# A nanobody against a Parcubacteria ribosomal subunit interface protein

The target was a ribosomal subunit interface protein from the Parcubacteria group: MKIDIFAKNLELTNPIGVFIDNKIGGLAKLFRSDEIIKVKVEIARTTKHHRNGDVYHAEGNLNIDGKLVRAEADDSDIRIAITKVKDALQVEIKKFKEKKKDRARQSKE

The starting nanobody, numbered sequentially along its chain: QVQLQESGGGLVQAGGSLRLSCAVSGIIVSIADMYWYRQAPGKQRELVAIIDSFGETSYADSAKGRFTISRDNTKNTVYLQMDNLKPEDTAVYYCNAELAQDQYWGQGTQVTVSS

All structures and binding outcomes here were predicted by computer, not measured.

## CDR2 and the target's Arg79

The first trial made p.Ile50Val in CDR2, and all told, the variant was predicted to bind more weakly. Ile50 had rested against the target's Phe19, Arg79 and Ile80, while the valine version could not be placed with confidence. Valine is just one carbon smaller, so this greasy patch may need isoleucine's full reach. The starting design was kept.

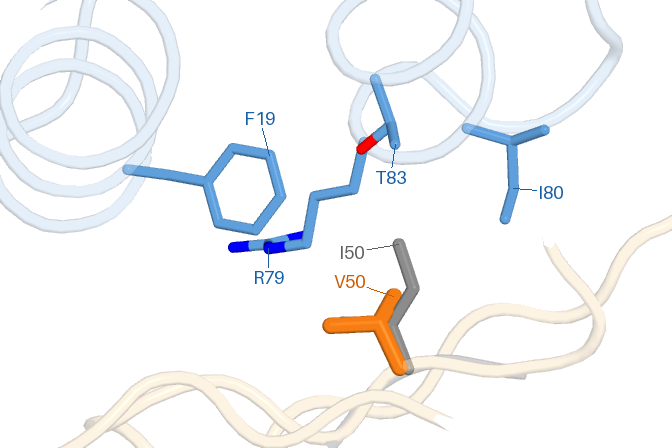
The site of p.Ile50Val, with the old side chain in gray, the new one in orange, and target residues Phe19, Arg79, Ile80 and Thr83 in blue. In every panel, a dashed line is a polar contact in that particular model; the text follows the consensus of the predictions, so the two can differ.

With p.Glu56Ile, also in CDR2, predicted affinity came out ahead of the starting design's. The glutamate had lain against the target's Arg79 without forming a salt bridge. Isoleucine kept that contact and also reached the target's Pro15. Arginine has a hydrocarbon stem beneath its charged tip, and a nonpolar neighbor probably suited that stem and the proline ring better. This became the best design so far.

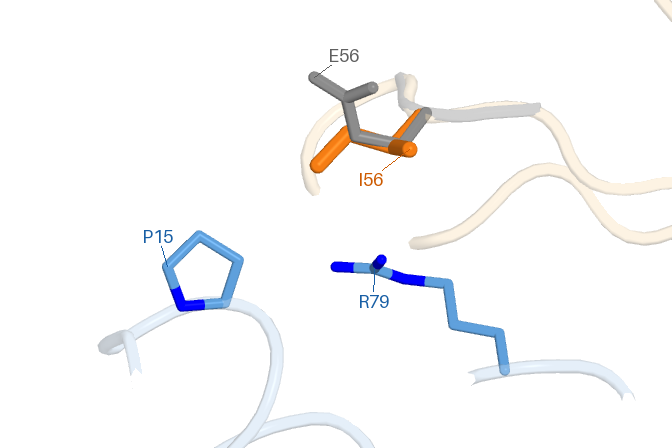
The p.Glu56Ile substitution beside target residues Pro15 and Arg79.

With p.Ile56Asp, the binder appeared in the prediction to hold the target less tightly. Aspartate formed a salt bridge with the target's Arg79 but lost touch with Pro15. An exposed ion pair competes with water and often earns little, which may be why isoleucine beat both acids here. Ile56 stayed.

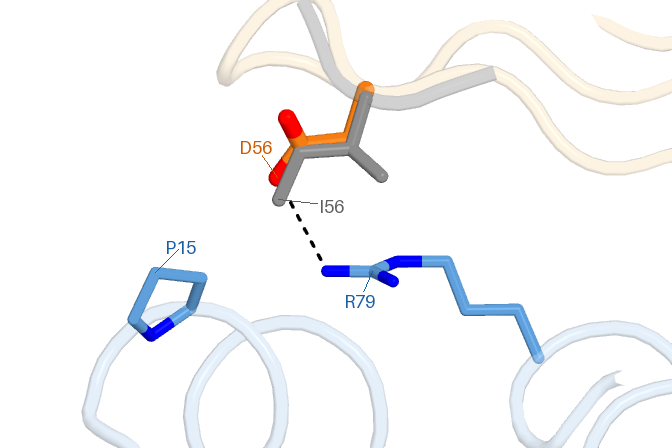
The p.Ile56Asp substitution with the target's Pro15 and Arg79.

## The CDR2 strand and the ends of the interface

Under p.Ser58Val/p.Asp102Trp, computed affinity moved sharply downward. Ser58 in CDR2 had hydrogen-bonded to the target's Asp77 and touched Ile80, while Asp102 in CDR3 had formed a salt bridge with the target's Lys29. Neither replacement can make those polar interactions, and no reliable complex emerged. Either change could have been responsible, and both were dropped.

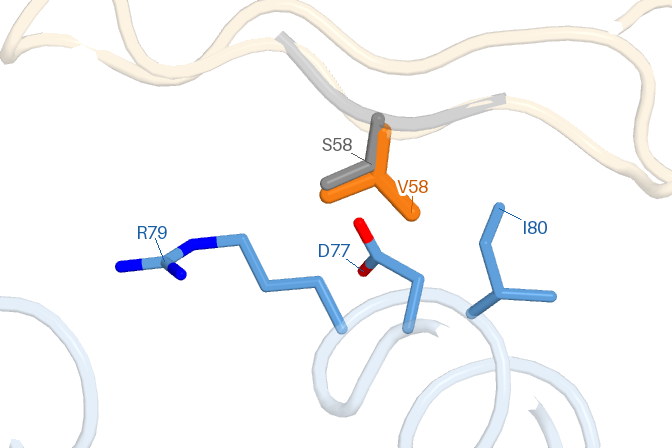
The p.Ser58Val substitution laid onto the earlier design's pose, near target residues Asp77, Arg79 and Ile80.

The p.Asp52Leu variant was predicted, on balance, to bind more strongly. Asp52 in CDR2 had touched the target's Phe19 and formed a salt bridge with Arg79. Leucine gave up the bridge and nestled against both residues. The binder's Asp33, Tyr35 and Ile50 lost contact with Phe19, while its Tyr37 settled against the target's Asp87. Covering an aromatic ring with leucine probably costs less than stripping water from a carboxylate to put it there. Leu52 was carried forward.

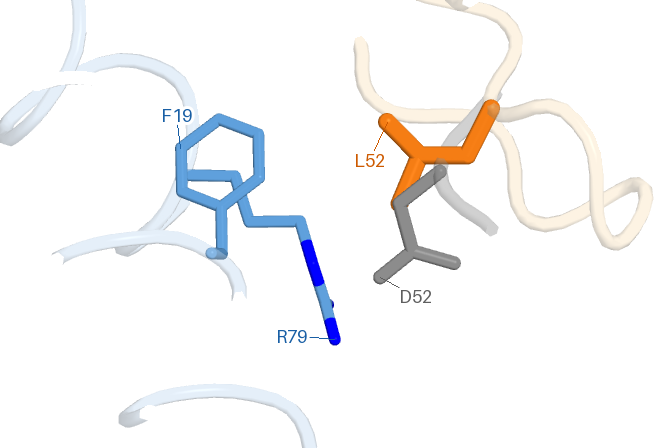
The p.Asp52Leu substitution next to the target's Phe19 and Arg79.

For p.Tyr59Phe/p.Asp102Lys, predicted affinity fell far behind that of the best design so far. Tyr59 in CDR2 had only grazed the target's Asp75, Asp77 and Ile80, and the variant had no trustworthy binding geometry. Lysine at 102 would replace the salt bridge to the target's Lys29 with two facing positive charges. That is a plausible culprit, though the loss of the tyrosine hydroxyl was not tested alone. Neither change was kept.

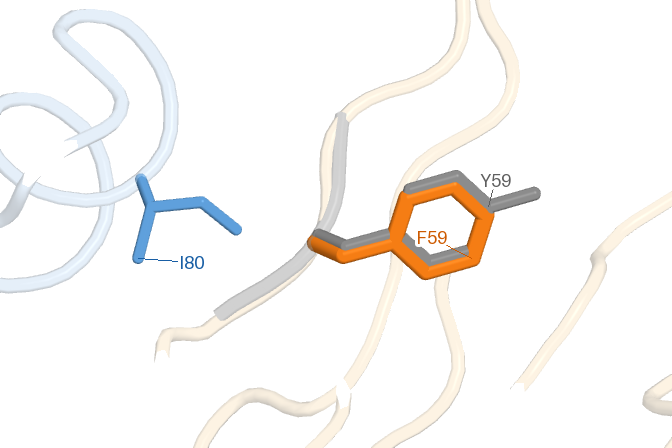
The p.Tyr59Phe substitution near the target's Ile80.

With p.Tyr59Ile, the modelled binder appeared to grip more tightly. Isoleucine skimmed the same three target residues as tyrosine, so its own contacts did not explain the gain. Elsewhere, the binder's framework residues Ala60 and Asp61 came to rest on the target's Ile80 and Ser76 respectively, and the backbone of its Gln101 hydrogen-bonded to the target's Lys29. A smaller, strand-favoring side chain may have let the neighboring framework sit closer. Ile59 joined the best design so far.

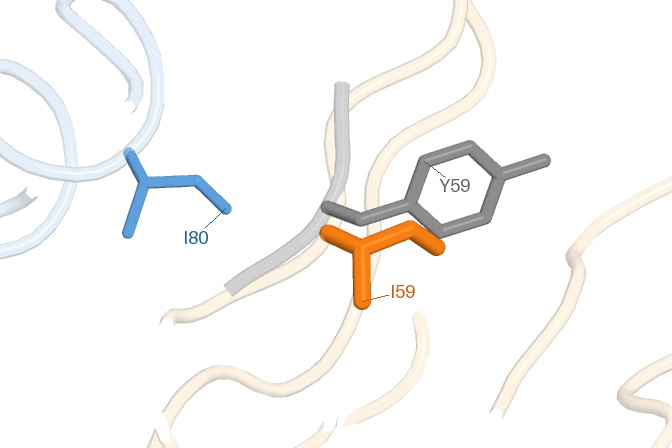
The p.Tyr59Ile substitution near the target's Ile80.

## CDR3 and the middle of CDR2

Under p.Ala100Arg, predicted affinity hardly moved. Neither alanine nor arginine made lasting contact with the target from this CDR3 position, so the added length and charge apparently had nothing to act on. Ala100 was retained.

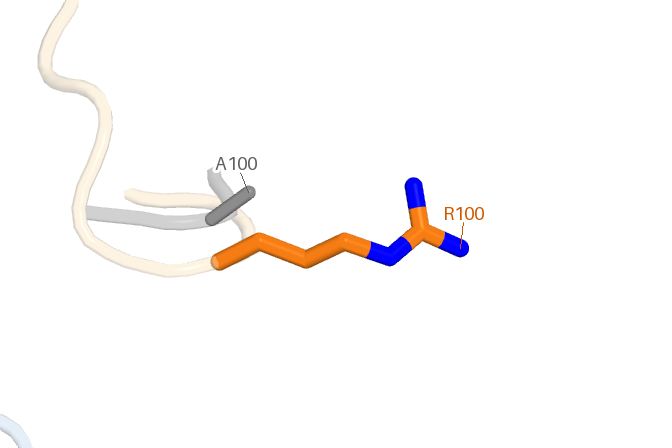
The p.Ala100Arg substitution, with no target residue close enough to be drawn.

Taken together, p.Phe54Asp/p.Ser58Pro gave a variant predicted to bind more strongly. Phe54 had touched the target's Pro15 and Val18 in the starting design, but by now it had no steady partner, and aspartate found none either. Proline at 58 gave up serine's hydrogen bond to the target's Asp77 and laid its ring against Arg79 and Ile80. The binder's Ile50 shifted from the target's Arg79 to Thr83, and its Asp33 gained a salt bridge with the target's Lys23, although the Gln101 backbone bond to Lys29 was lost. Proline may have added both rigidity and nonpolar contact, but neither substitution was tested alone. Both were carried forward.

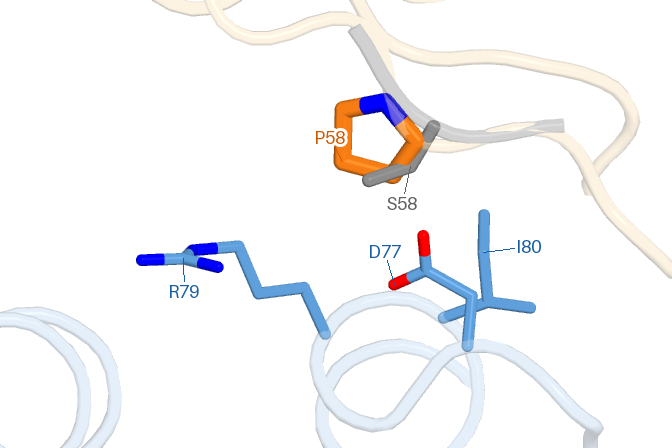
The p.Ser58Pro substitution with target residues Asp77, Arg79 and Ile80.

The computed affinity of p.Gln101Arg came out behind the best design so far. In CDR3, Gln101 had hydrogen-bonded to the backbone of the target's Asn22 and lain over Gly26. Arginine bonded to the backbone of the target's Asp21 instead, covered Gly25 and Gly26, and made a backbone hydrogen bond to Lys29. Farther off, the binder's Asp61 lost a hydrogen bond to the target's Asn52. The new contacts did not pay, perhaps because they brought positive charge to a helix already carrying Lys23 and Lys29. Gln101 stayed.

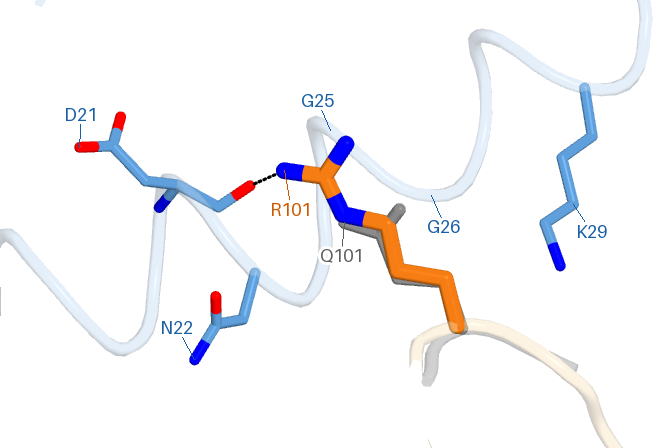
The p.Gln101Arg substitution along target residues Asp21, Asn22, Gly25, Gly26 and Lys29.

## CDR2 across Phe19, Asp77 and Ile80

With p.Leu52Ile, the binder was predicted to hold on less tightly. Both isomers touched the target's Phe19, and the visible differences lay elsewhere. The binder's Asp61 and Lys64 let go of the target's Asn52, while its Lys64 and Pro58 picked up the target's Ser76 and Asp77 respectively. Isoleucine branches nearer the backbone and may have nudged the binder into a poorer fit. Leu52 was kept.

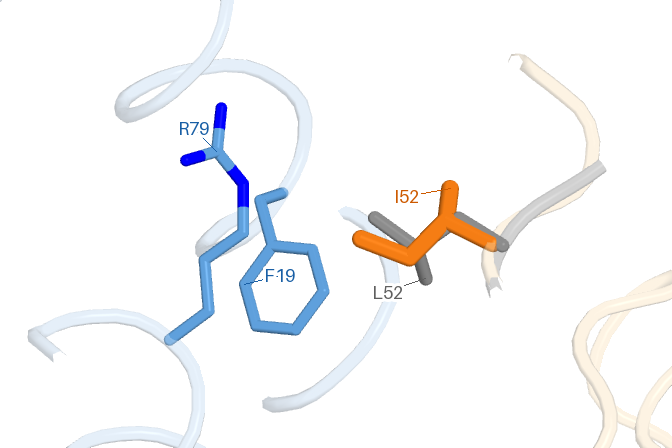
The p.Leu52Ile substitution beside the target's Phe19 and Arg79.

Under p.Ile56Tyr/p.Asp102Asn, modelled affinity moved downward. Ile56 by now only brushed the target's Arg79, whereas tyrosine lay against Arg79 and Asp77 and hydrogen-bonded to the latter. Asparagine at 102, being neutral, lost the salt bridge to the target's Lys29. Despite a few gains elsewhere, the binder also lost its Asp33 bridge to the target's Lys23, its Ile50 contact with Thr83 and its Pro58 contact with Arg79. These losses may have outweighed what tyrosine added, but the two changes could not be separated. Both were discarded.

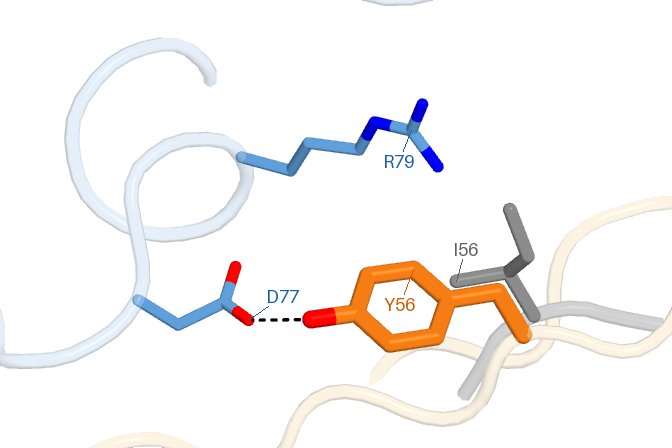
The p.Ile56Tyr substitution with the target's Asp77 and Arg79.

Overall, the p.Ile59Lys variant was predicted to bind far more weakly. Ile59 had only skirted the target's Asp75, Asp77 and Ile80. Two nearby acids might seem inviting for lysine, yet no dependable complex was found. As with the earlier gain here, the position may matter mainly through how it shapes the binder's strand. Ile59 remained.

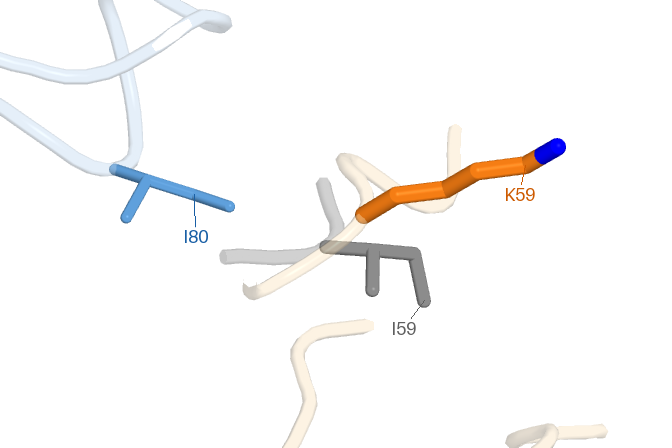
The p.Ile59Lys substitution near the target's Ile80.

Set against the best design so far, p.Ile50Pro/p.Leu52Glu came out far behind in predicted affinity. Ile50 had covered the target's Ile80 and Thr83, Leu52 had covered Phe19, and without them the binder's position was uncertain. Proline can disrupt a strand's hydrogen bonding, and glutamate puts charge beside an aromatic ring, so either could have done harm. Neither was adopted.

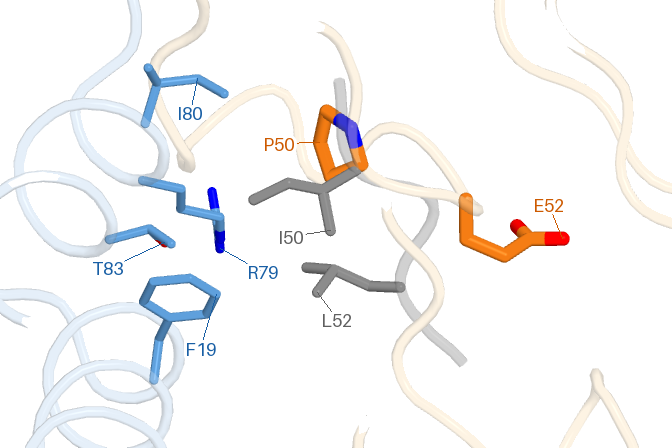
The p.Ile50Pro/p.Leu52Glu variant laid onto the earlier design's pose, with target residues Phe19, Arg79, Ile80 and Thr83.

## CDR2, CDR3 and CDR1 around the target's lysines

With p.Pro58Val/p.Asp102Leu, the binder appeared in the model to bind much less tightly. Valine kept proline's contact with the target's Ile80 but traded Arg79 for Asp77, and leucine scarcely reached the target's Lys29. Hydrogen bonds gained by the binder's Lys64 and Gln101 came alongside losses at its Asp33, Ile50 and Asp61. With both lysine bridges from Asp33 and Asp102 gone, weaker charge pairing is a reasonable explanation, though valine may have contributed. The pair was set aside.

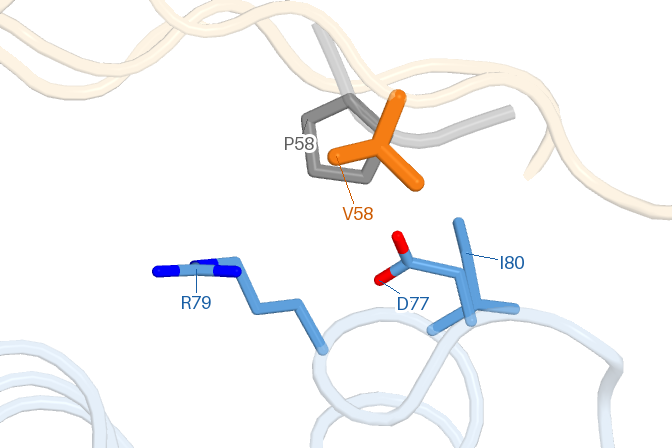
The p.Pro58Val substitution with target residues Asp77, Arg79 and Ile80.

Under p.Leu52Glu/p.Glu98Asp, predicted affinity dropped steeply. Glu52 still touched the target's Phe19 and added a salt bridge to Arg79, while Asp98 in CDR3 preserved glutamate's bridge to the target's Lys23. The only contact lost was from the binder's Asp61 to the target's Asn52, so the contacts alone did not explain so large a fall. An acid at 52 had already proved inferior to leucine, but the shorter reach at 98 may also have mattered. Neither change was kept.

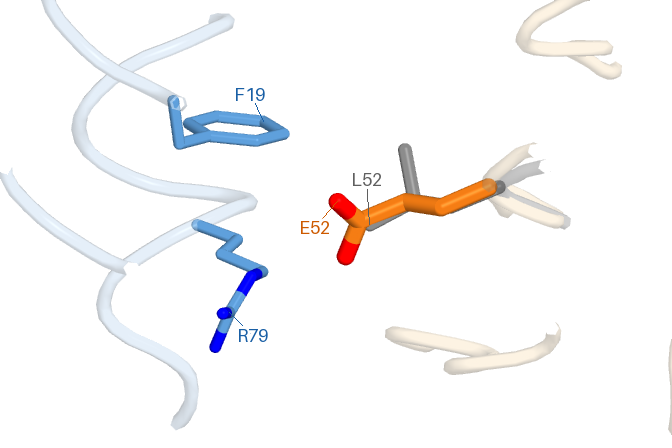
The p.Leu52Glu substitution next to the target's Phe19 and Arg79.

All told, the p.Tyr35Arg variant was predicted to bind more weakly. Tyr35 in CDR1 had hydrogen-bonded to the target's Lys23. Arginine touched the target's Thr83 but placed its positive charge close to Lys23 and Lys86. That repulsion probably outweighed new hydrogen bonds from the binder's Lys64 to the target's Ser76 and from its Ala100 backbone to Lys29. Tyr35 stayed.

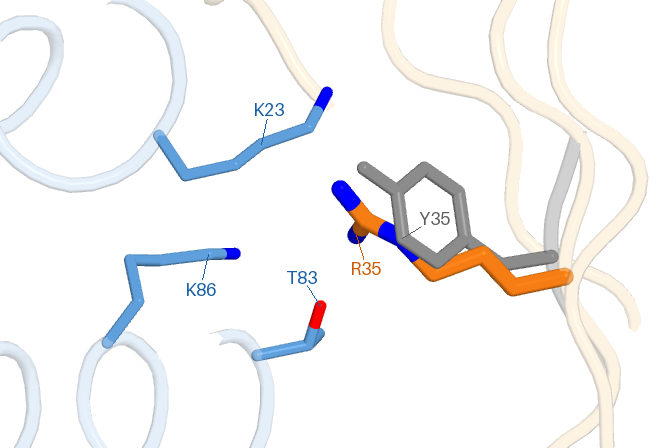
The p.Tyr35Arg substitution among target residues Lys23, Thr83 and Lys86.

## The whole interface

The best design overall carried p.Asp52Leu/p.Phe54Asp/p.Glu56Ile/p.Ser58Pro/p.Tyr59Ile, all in CDR2. It was predicted to bind far better than the starting nanobody, with a confidently modelled interface.

Its sequence: QVQLQESGGGLVQAGGSLRLSCAVSGIIVSIADMYWYRQAPGKQRELVAIILSDGITPIADSAKGRFTISRDNTKNTVYLQMDNLKPEDTAVYYCNAELAQDQYWGQGTQVTVSS

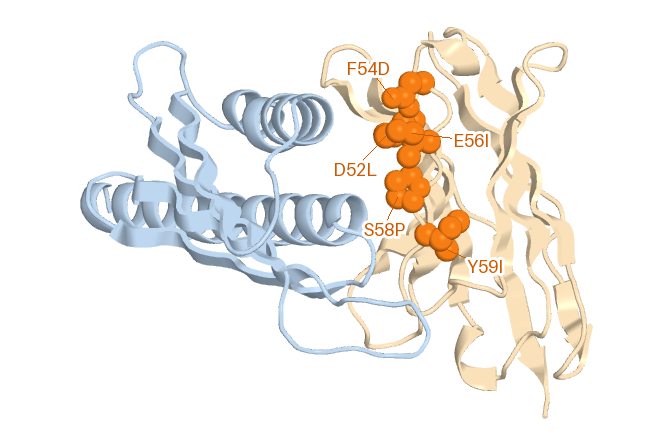
The final complex, with the target in pale blue, the binder in pale orange, and side chains that differ from the start as orange spheres.

The predictions favored a nonpolar center over the target's Phe19, Arg79, Ile80 and Thr83. On the binder, that meant leucine at 52, full-sized isoleucine at 50 and the framework's Leu47, with proline at 58 succeeding in company with Asp54. Isoleucine was also preferred at 56 and 59, although neither made much direct contact in the end.

Around that center, the favored design met the target's lysines with acids and a hydroxyl: Asp33, Glu98 and Tyr35 for Lys23, and Asp102 for Lys29. Every variant that replaced Asp102 fared worse in the predictions, though each carried a second substitution. Neutral Gln101 suited the target's helix at Asn22 and Gly26. The framework contributed too, with Tyr37 bonding to the target's Asp87 and Asp61 to its Asn52 and Ser76, though neither position was varied.

The predictions argued against positive charge at binder positions 35, 59 and 101, against trimming Ile50 or rebranching Leu52, and against acids at 52 or 56. The target's Arg79 looked like an obvious salt-bridge partner, but the modelled binders did better with nonpolar side chains beside it.